Editing a minibinder against a cyanobacterial PIN domain

The target is a PIN domain-containing protein from Cyanobacteriota, and the sequence used here may be just one domain of it. Its binding site is mostly helical, mixing hydrophobic side chains with polar and acidic ones.

Target sequence: MRVLLDTNIILDFFLERKPFFEDVCKLFDAIADEQVAGFVTASSITDIFYICRRQTQSLEEAKQLLITTLSLLEICPVDYSILEIALKSGLADFEDAVQIACAEAQNLDAIITRNPKDFRTTRIAVLSTHQIVEQLKDDI

Starting binder, 87 residues: NKERKAIKKLFLQLPYVKFLFKAYLKGEDDVDEKDLIDAIKEAKTEIKKMLSPKMSKYLTPLEYDHFKESYDKLDEDLEIIEKKRKQ

Backbone model:
């Protein structure tokens, strides 16, 4: 199963943000076990670094988050073609449009987000962290 | 690939050990000093395995450098714990 992780999913894990932390831990365990192939957009990487540095007030912790993310997850490129597709989608939330375009370009199975309702118009499945964790139990 | 799985699992282990060390220094919870020392020593052992010639060929240069720095940082953490015990 190949999935795109929303920025908040990655931050929920690294910053131990409740109530999401328990389920994101199970998801990241599945990624480390290579049961799930996790993806993140290149634009999300810069956002994640900035947010972590600001919240922890530590360049070192933000660098550790980045290295860990690069080691665990595959990076979806965000080039002119992706931006053009995102603009043409007509979605009001441009960051969501970019994530959908990246997920489609990589033929991913799902986007993982806190609020799946924001992506109801996409052809790619949208799951919460809880929903994918429940799905992994059935795959055993 | 089982080598990459082991590497990824170490990447998940290191933040947990760092969290325990920070909690220990703050006195915020019931972090047992012996359990913390054991966790740090276990992480150092796992890093040393990953830096061995057999495993290091599966690491990117960035990952290799990160594990080297993490090993040194864990040594510093042990020295801090030892100094605190003597005072």

None of these binders has been made or assayed, so all structures and outcomes are computed predictions.

The starting binder meets the target mainly through helix 1, with support from helix 3. Each mutant is built from the working design, the best one so far, and is compared with it. Edits always refer to binder positions.

1. The first mutant combines F11K and L12V in helix 1. Binder Phe11 rests against target Ile67, Thr68 and Ser71, and binder Leu12 against target Phe13, Phe28 and Ala32. The pair underperforms in silico and is dropped. Lys11 hydrogen bonds to Ser71 but leaves Ile67, while Val12 trades Ala32 for target Asp29 and Leu72. The binder shifts, losing polar links to target Glu61 and Gln64, which may explain the decline. Either edit could be responsible.

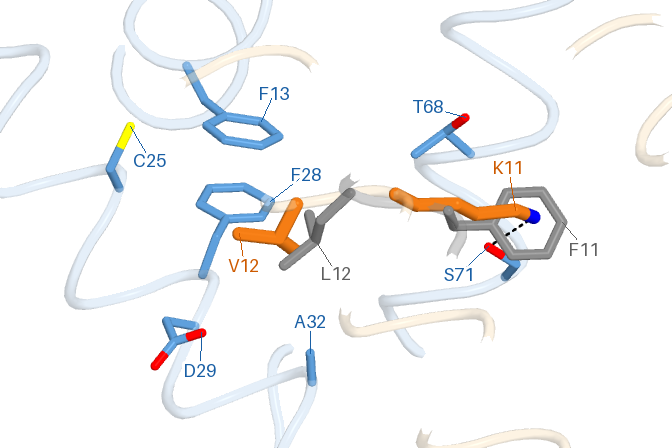
F11K and L12V near target Phe13, Phe28, Ala32, Thr68 and Ser71, with old side chains gray, new ones orange and target residues blue. In every panel, a dashed line is a polar contact in that particular model; some don't hold up in repeat predictions, and the text doesn't count them.

2. R4I replaces a helix 1 arginine that only grazes target Glu34 and Ser71. Predicted binding is essentially unchanged, and the working design stays. Ile4 just brushes Glu34, suggesting that this position is too peripheral for its charge to matter much.

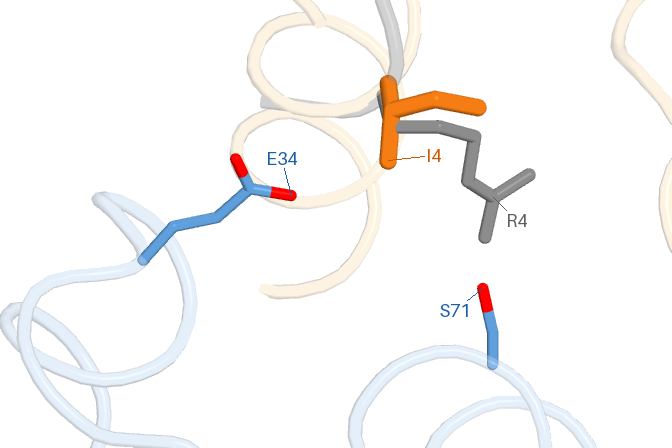
R4I beside target Glu34 and Ser71.

3. K8H and L62K alter both contacting helices. Binder Lys8 lies against target Ala32 and Leu72 and forms a salt bridge with Glu34, while binder Leu62 touches target Ile67. The mutant is predicted to bind far more weakly and is discarded. It has no reliable placement on the target, so its contacts cannot be read. Histidine is shorter than lysine and usually neutral, and Lys62 would bring charge to a hydrophobic contact; either might hurt.

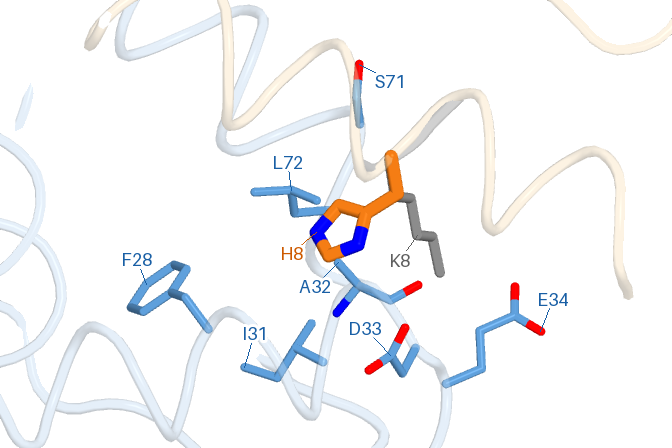
K8H overlaid on the earlier design's pose, near target Ala32, Glu34 and Leu72.

4. K5R changes a helix 1 lysine that lies along target Asp33 and Glu34. The mutant performs about equally in silico, so Lys5 stays. Arg5 touches the same residues, as seems reasonable for another long, positive side chain beside an acidic patch.

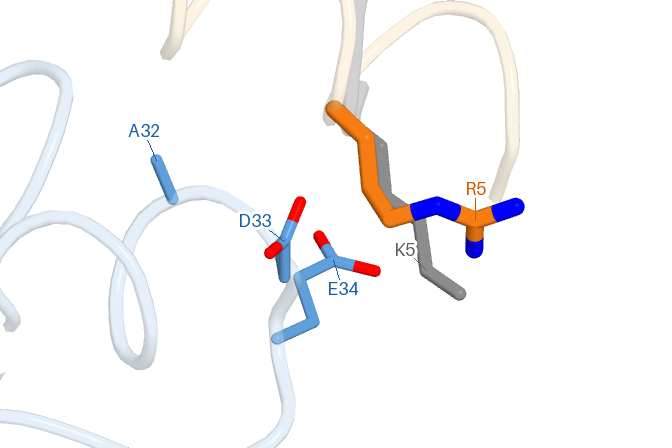
K5R with target Ala32, Asp33 and Glu34.

5. K5D is paired with F11W. Binder Lys5 contacts target Asp33 and Glu34, and binder Phe11 covers target Ile67, Thr68 and Ser71. Together the edits are predicted to destabilize the complex greatly, and neither is kept. No trustworthy bound arrangement emerges. Aspartate may be repelled by the acidic patch, and tryptophan may be too bulky, but their effects cannot be separated.

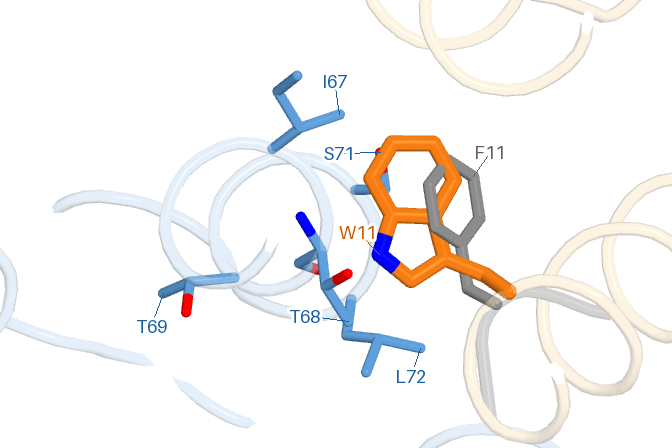
F11W superimposed on the earlier design's pose, near target Ile67, Thr68 and Ser71.

6. K5R and F11M edit the same positions, where the binder's lysine meets target Asp33 and Glu34 and its phenylalanine meets target Ile67, Thr68 and Ser71. This mutant is predicted to bind more tightly and becomes the working design. Arg5 keeps the lysine's partners, and Met11 touches Thr68 and Ser71 without Ile67. Since K5R alone was neutral, F11M probably supplies the gain, alone or in concert with the arginine. A flexible methionine may fit this partly polar surface better than a rigid ring.

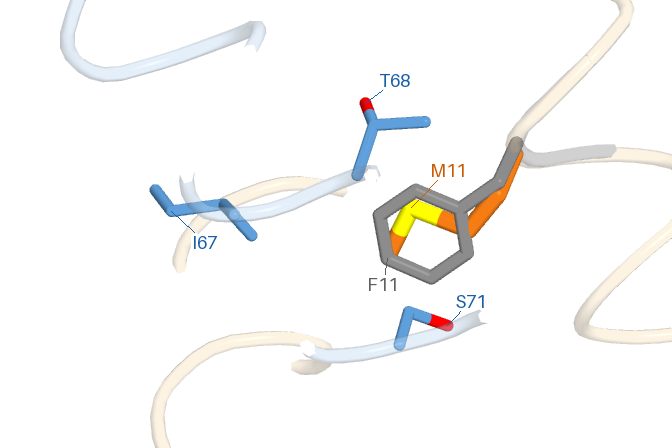
F11M facing target Ile67, Thr68 and Ser71.

7. K8E and K18E reverse two charges on helix 1. Binder Lys8 pairs with target Glu34 and touches Ala32 and Leu72, whereas binder Lys18 now only skims target Gln64. The mutant underperforms by a wide margin in silico and is set aside. Glu8 retains the nonpolar contacts but loses the salt bridge, Glu18 finds no lasting partner, and binder Leu12 leaves target Ala32. Adding negative charge near an acidic surface is a likely cause, though each edit's share is unknown.

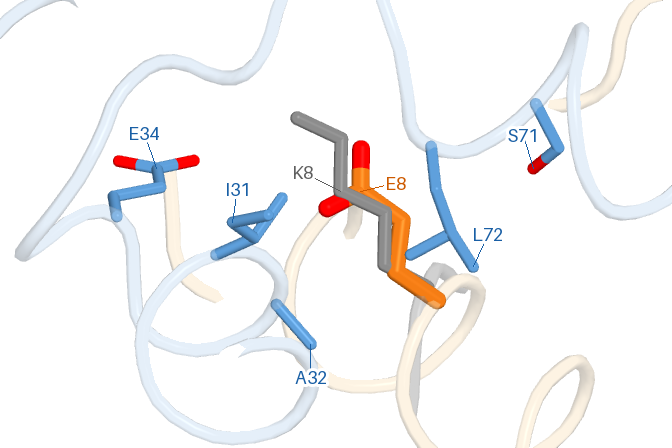
K8E among target Ala32, Glu34 and Leu72.

8. M11E comes with E69P in helix 3. Binder Met11 sits against target Thr68 and Ser71, and binder Glu69 lies near the like-charged target Glu60. The predicted effect is about neutral, and neither edit is adopted. Glu11 keeps both neighbors and adds hydrogen bonding to Thr68, while Pro69 makes no persistent contact. Removing Glu69 may ease repulsion, but proline tends to disturb helices, so gains and costs could be cancelling.

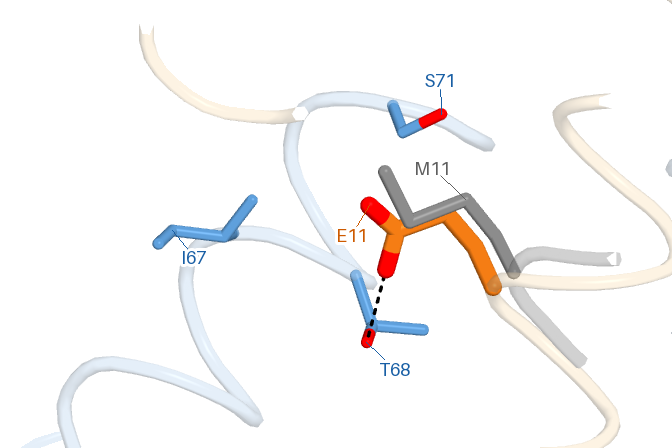
M11E alongside target Ile67, Thr68 and Ser71.

9. In R5Y with L62K, the binder gives up an arginine lying on target Asp33 and Glu34 and a leucine that lightly touches target Ile67 and Leu70. Much weaker binding is predicted, so the working design stands. The model cannot place this mutant with confidence. Both mutants containing L62K behave this way, which casts suspicion on it, but losing the positive charge at binder position 5 could also be costly.

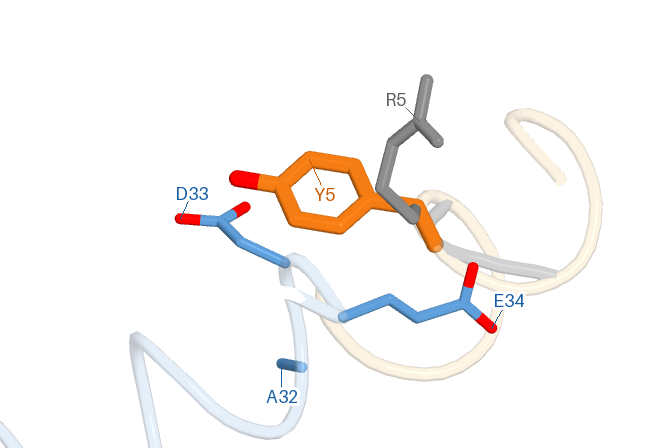
R5Y laid over the earlier design's pose, beside target Ala32, Asp33 and Glu34.

10. M11Y puts an aromatic ring where binder Met11 contacts target Thr68 and Ser71. The edit is predicted to destabilize the complex severely and is rejected. Tyr11 reaches target Ile67 as well as Thr68 and Ser71, just as phenylalanine did, so the contacts do not explain the loss. Its rigid ring and added hydroxyl may be hard to accommodate here.

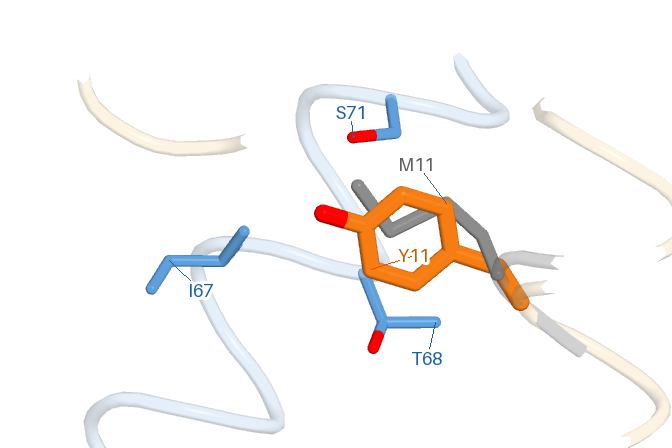
M11Y with target Ile67, Thr68 and Ser71.

11. K8L substitutes a hydrophobic side chain for binder Lys8, which bridges to target Glu34 and leans on Ala32 and Leu72. In silico the result is roughly a tie, and the lysine remains. Leu8 holds Ala32 and Leu72 and adds target Ser71, while contacts elsewhere are both gained and lost. The salt bridge therefore seems replaceable, perhaps because nonpolar packing makes up for it.

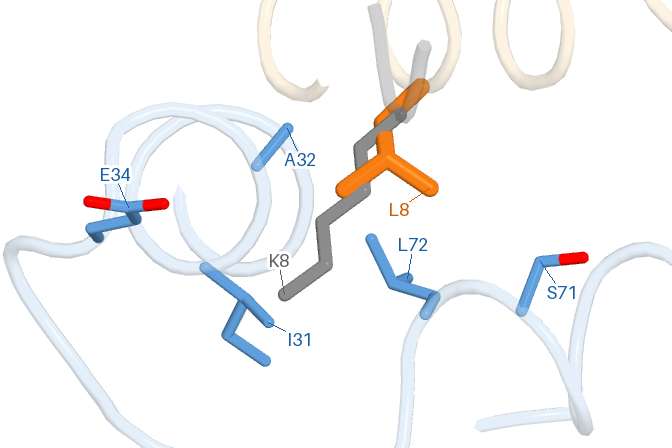
K8L near target Ala32, Glu34, Ser71 and Leu72.

12. K9Q changes a helix 1 lysine that forms a salt bridge with target Asp33. The mutant outperforms the working design in silico and takes its place, carrying K5R and F11M along. Gln9 hydrogen bonds to Asp33 and also touches target Ala32. Farther along the helix, binder Pro15 meets target Phe13, and binder Tyr16 settles against target Cys25, hydrogen bonding to its backbone. The shorter, neutral amide may let this stretch of helix seat more closely.

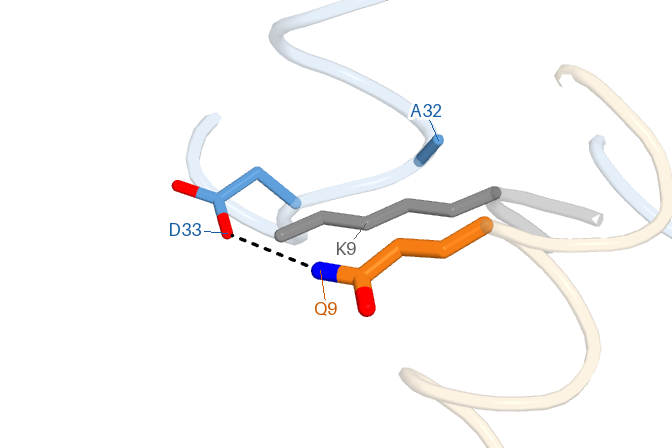
K9Q next to target Ala32 and Asp33.

13. F19L and H66Y are made together. Binder Phe19, in helix 1, nestles among target Phe13, Phe14, Glu16 and Phe21, and binder His66, in helix 3, rests on target Gln64 and Ile67. The mutant is predicted to bind much more weakly and is not retained. Leu19 touches only Glu16, Tyr66 keeps the histidine's partners, and binder Gln9, Pro15 and Tyr16 each lose contact with part of the target. Lost aromatic packing is a plausible cause, but this pair cannot show which edit matters.

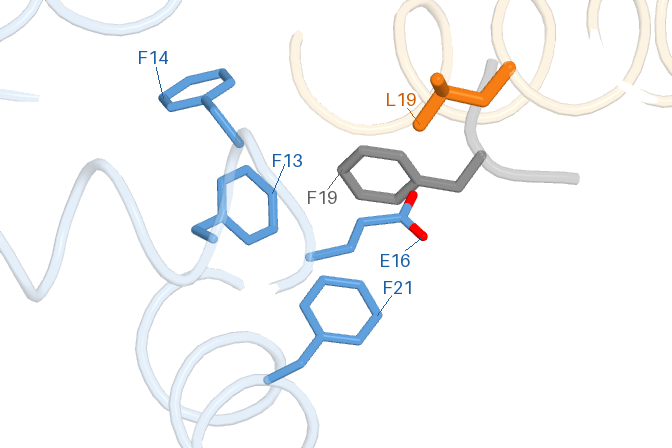
F19L among target Phe13, Phe14, Glu16 and Phe21.

14. F19L alone replaces the binder ring that contacts target Phe13, Phe14, Glu16 and Phe21. It underperforms in silico, though less than the pair did, and Phe19 stays. Leu19 reaches only Phe21, and binder Pro15 and Tyr16 part from target Phe13 and Asp29, respectively. Leucine is hydrophobic too, but it apparently lacks the broad, flat face needed to span this aromatic cluster.

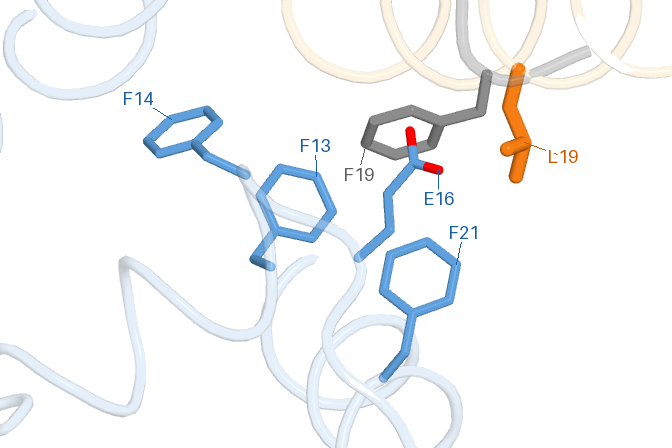
F19L beside target Phe13, Phe14, Glu16 and Phe21.

15. K18Q is combined with I80K. Binder Lys18 hydrogen bonds to target Gln64 in the working design, while binder Ile80, in helix 3, has no stable contact with the target. A large destabilization of the complex is predicted, and both edits are dropped. Neither new side chain engages the target steadily. Binder Pro15 and Tyr16 lose target Phe13, and the hydrogen bond to target Cys25 disappears, suggesting that helix 1 sits less snugly.

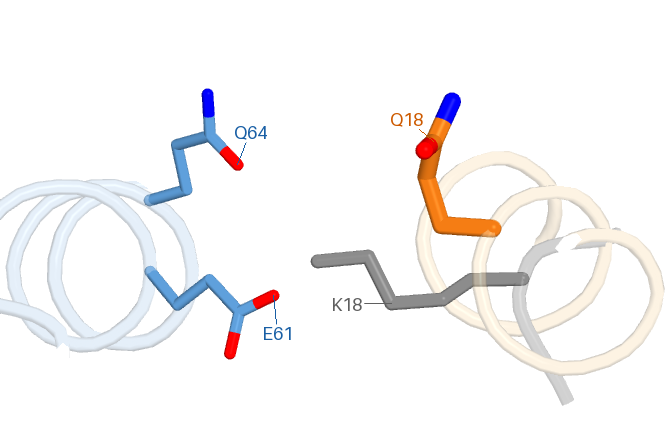
K18Q near target Glu61 and Gln64.

16. K18Q by itself again replaces the binder lysine bonded to target Gln64. This mutant also underperforms heavily in silico, leaving Lys18 in place. Gln18 has no consistent partner, and the same contacts of binder Pro15 and Tyr16 vanish, so I80K is not needed to explain the previous result. Lysine's reach and its positive charge near target Glu61 probably help hold the helix down, which also fits the mutant containing K18E.

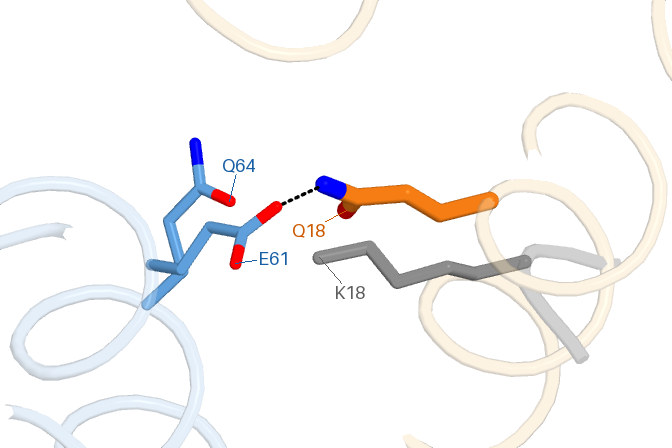
K18Q with target Glu61 and Gln64.

17. H66Y on its own enlarges the binder ring that lies against target Gln64 and Ile67. Binding is predicted to be far weaker, so His66 is retained. Tyr66 has the same neighbors, and binder Lys73 gains a salt bridge to target Glu60, but binder Pro15 and Tyr16 lose target Phe13 and Cys25, respectively. The larger ring on helix 3 may tilt helix 1 away from its seat. Each edit in mutant 13 is thus unfavorable alone, H66Y more so.

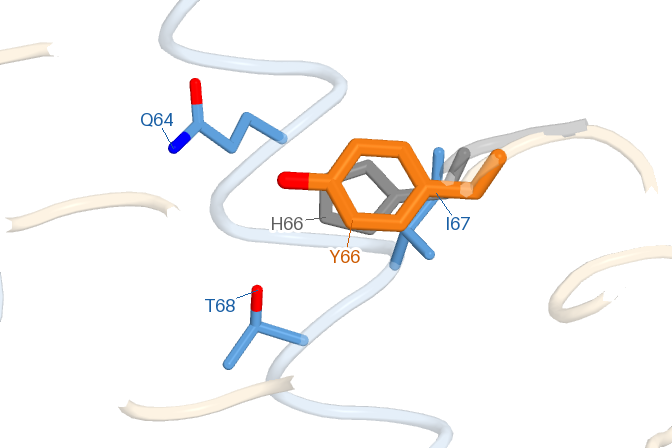
H66Y facing target Gln64, Ile67 and Thr68.

18. R5N shortens and neutralizes binder Arg5, which lies along target Asp33 and Glu34 and now forms a salt bridge with the latter. The edit is predicted to destabilize the complex strongly and is not carried forward. Asn5 touches only Glu34, without the salt bridge, and the contacts of binder Pro15 and Tyr16 again erode. A long, positive side chain seems to secure this end of the helix, consistent with lysine and arginine performing alike.

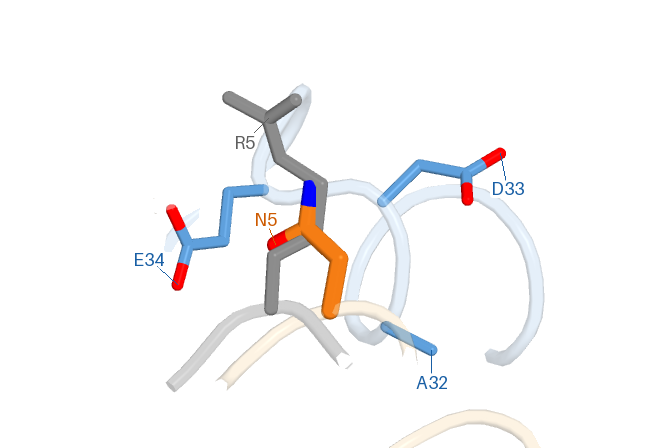
R5N alongside target Ala32, Asp33 and Glu34.

The best design overall is mutant 12, which carries K5R, K9Q and F11M. It far outperforms the starting binder in silico, and its interface is modelled with confidence.

Final sequence: NKERRAIKQLMLQLPYVKFLFKAYLKGEDDVDEKDLIDAIKEAKTEIKKMLSPKMSKYLTPLEYDHFKESYDKLDEDLEIIEKKRKQ

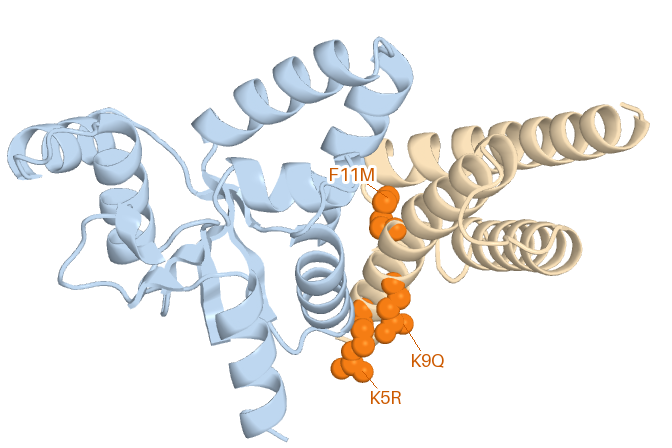
The final complex, with the target pale blue, the binder pale orange and the side chains changed by K5R, K9Q and F11M shown as orange spheres.

For this target, the predictions favor a binder whose helix 1 covers the hydrophobic patch and is held by polar contacts around it. Binder Leu12, Pro15, Tyr16 and Phe19 gather around target Phe13, and position 19 does better with an aromatic ring than with leucine. Pro15 and Tyr16 were never edited, but their contacts grow with K9Q and shrink in the poorer mutants that follow, so they appear to signal a well-seated helix.

Along target Asp33 and Glu34, the predictions favor arginine or lysine at binder position 5 and glutamine over lysine at position 9. Position 8 accepts lysine or leucine, both able to lie against target Ala32 and Leu72. Facing target Thr68 and Ser71, binder position 11 prefers flexible methionine to phenylalanine or tyrosine. Binder Lys18 and His66 are worth keeping beside target Gln64, while binder Lys22 and Glu63, both unedited, add polar links to target Glu61 and Ser71.

The computed results argue against asparagine at binder position 5, tyrosine at 11 or 66, glutamine at 18 and leucine at 19. Acidic residues at 5, 8 or 18 and lysine at 62 also look best avoided, although that evidence comes only from paired edits.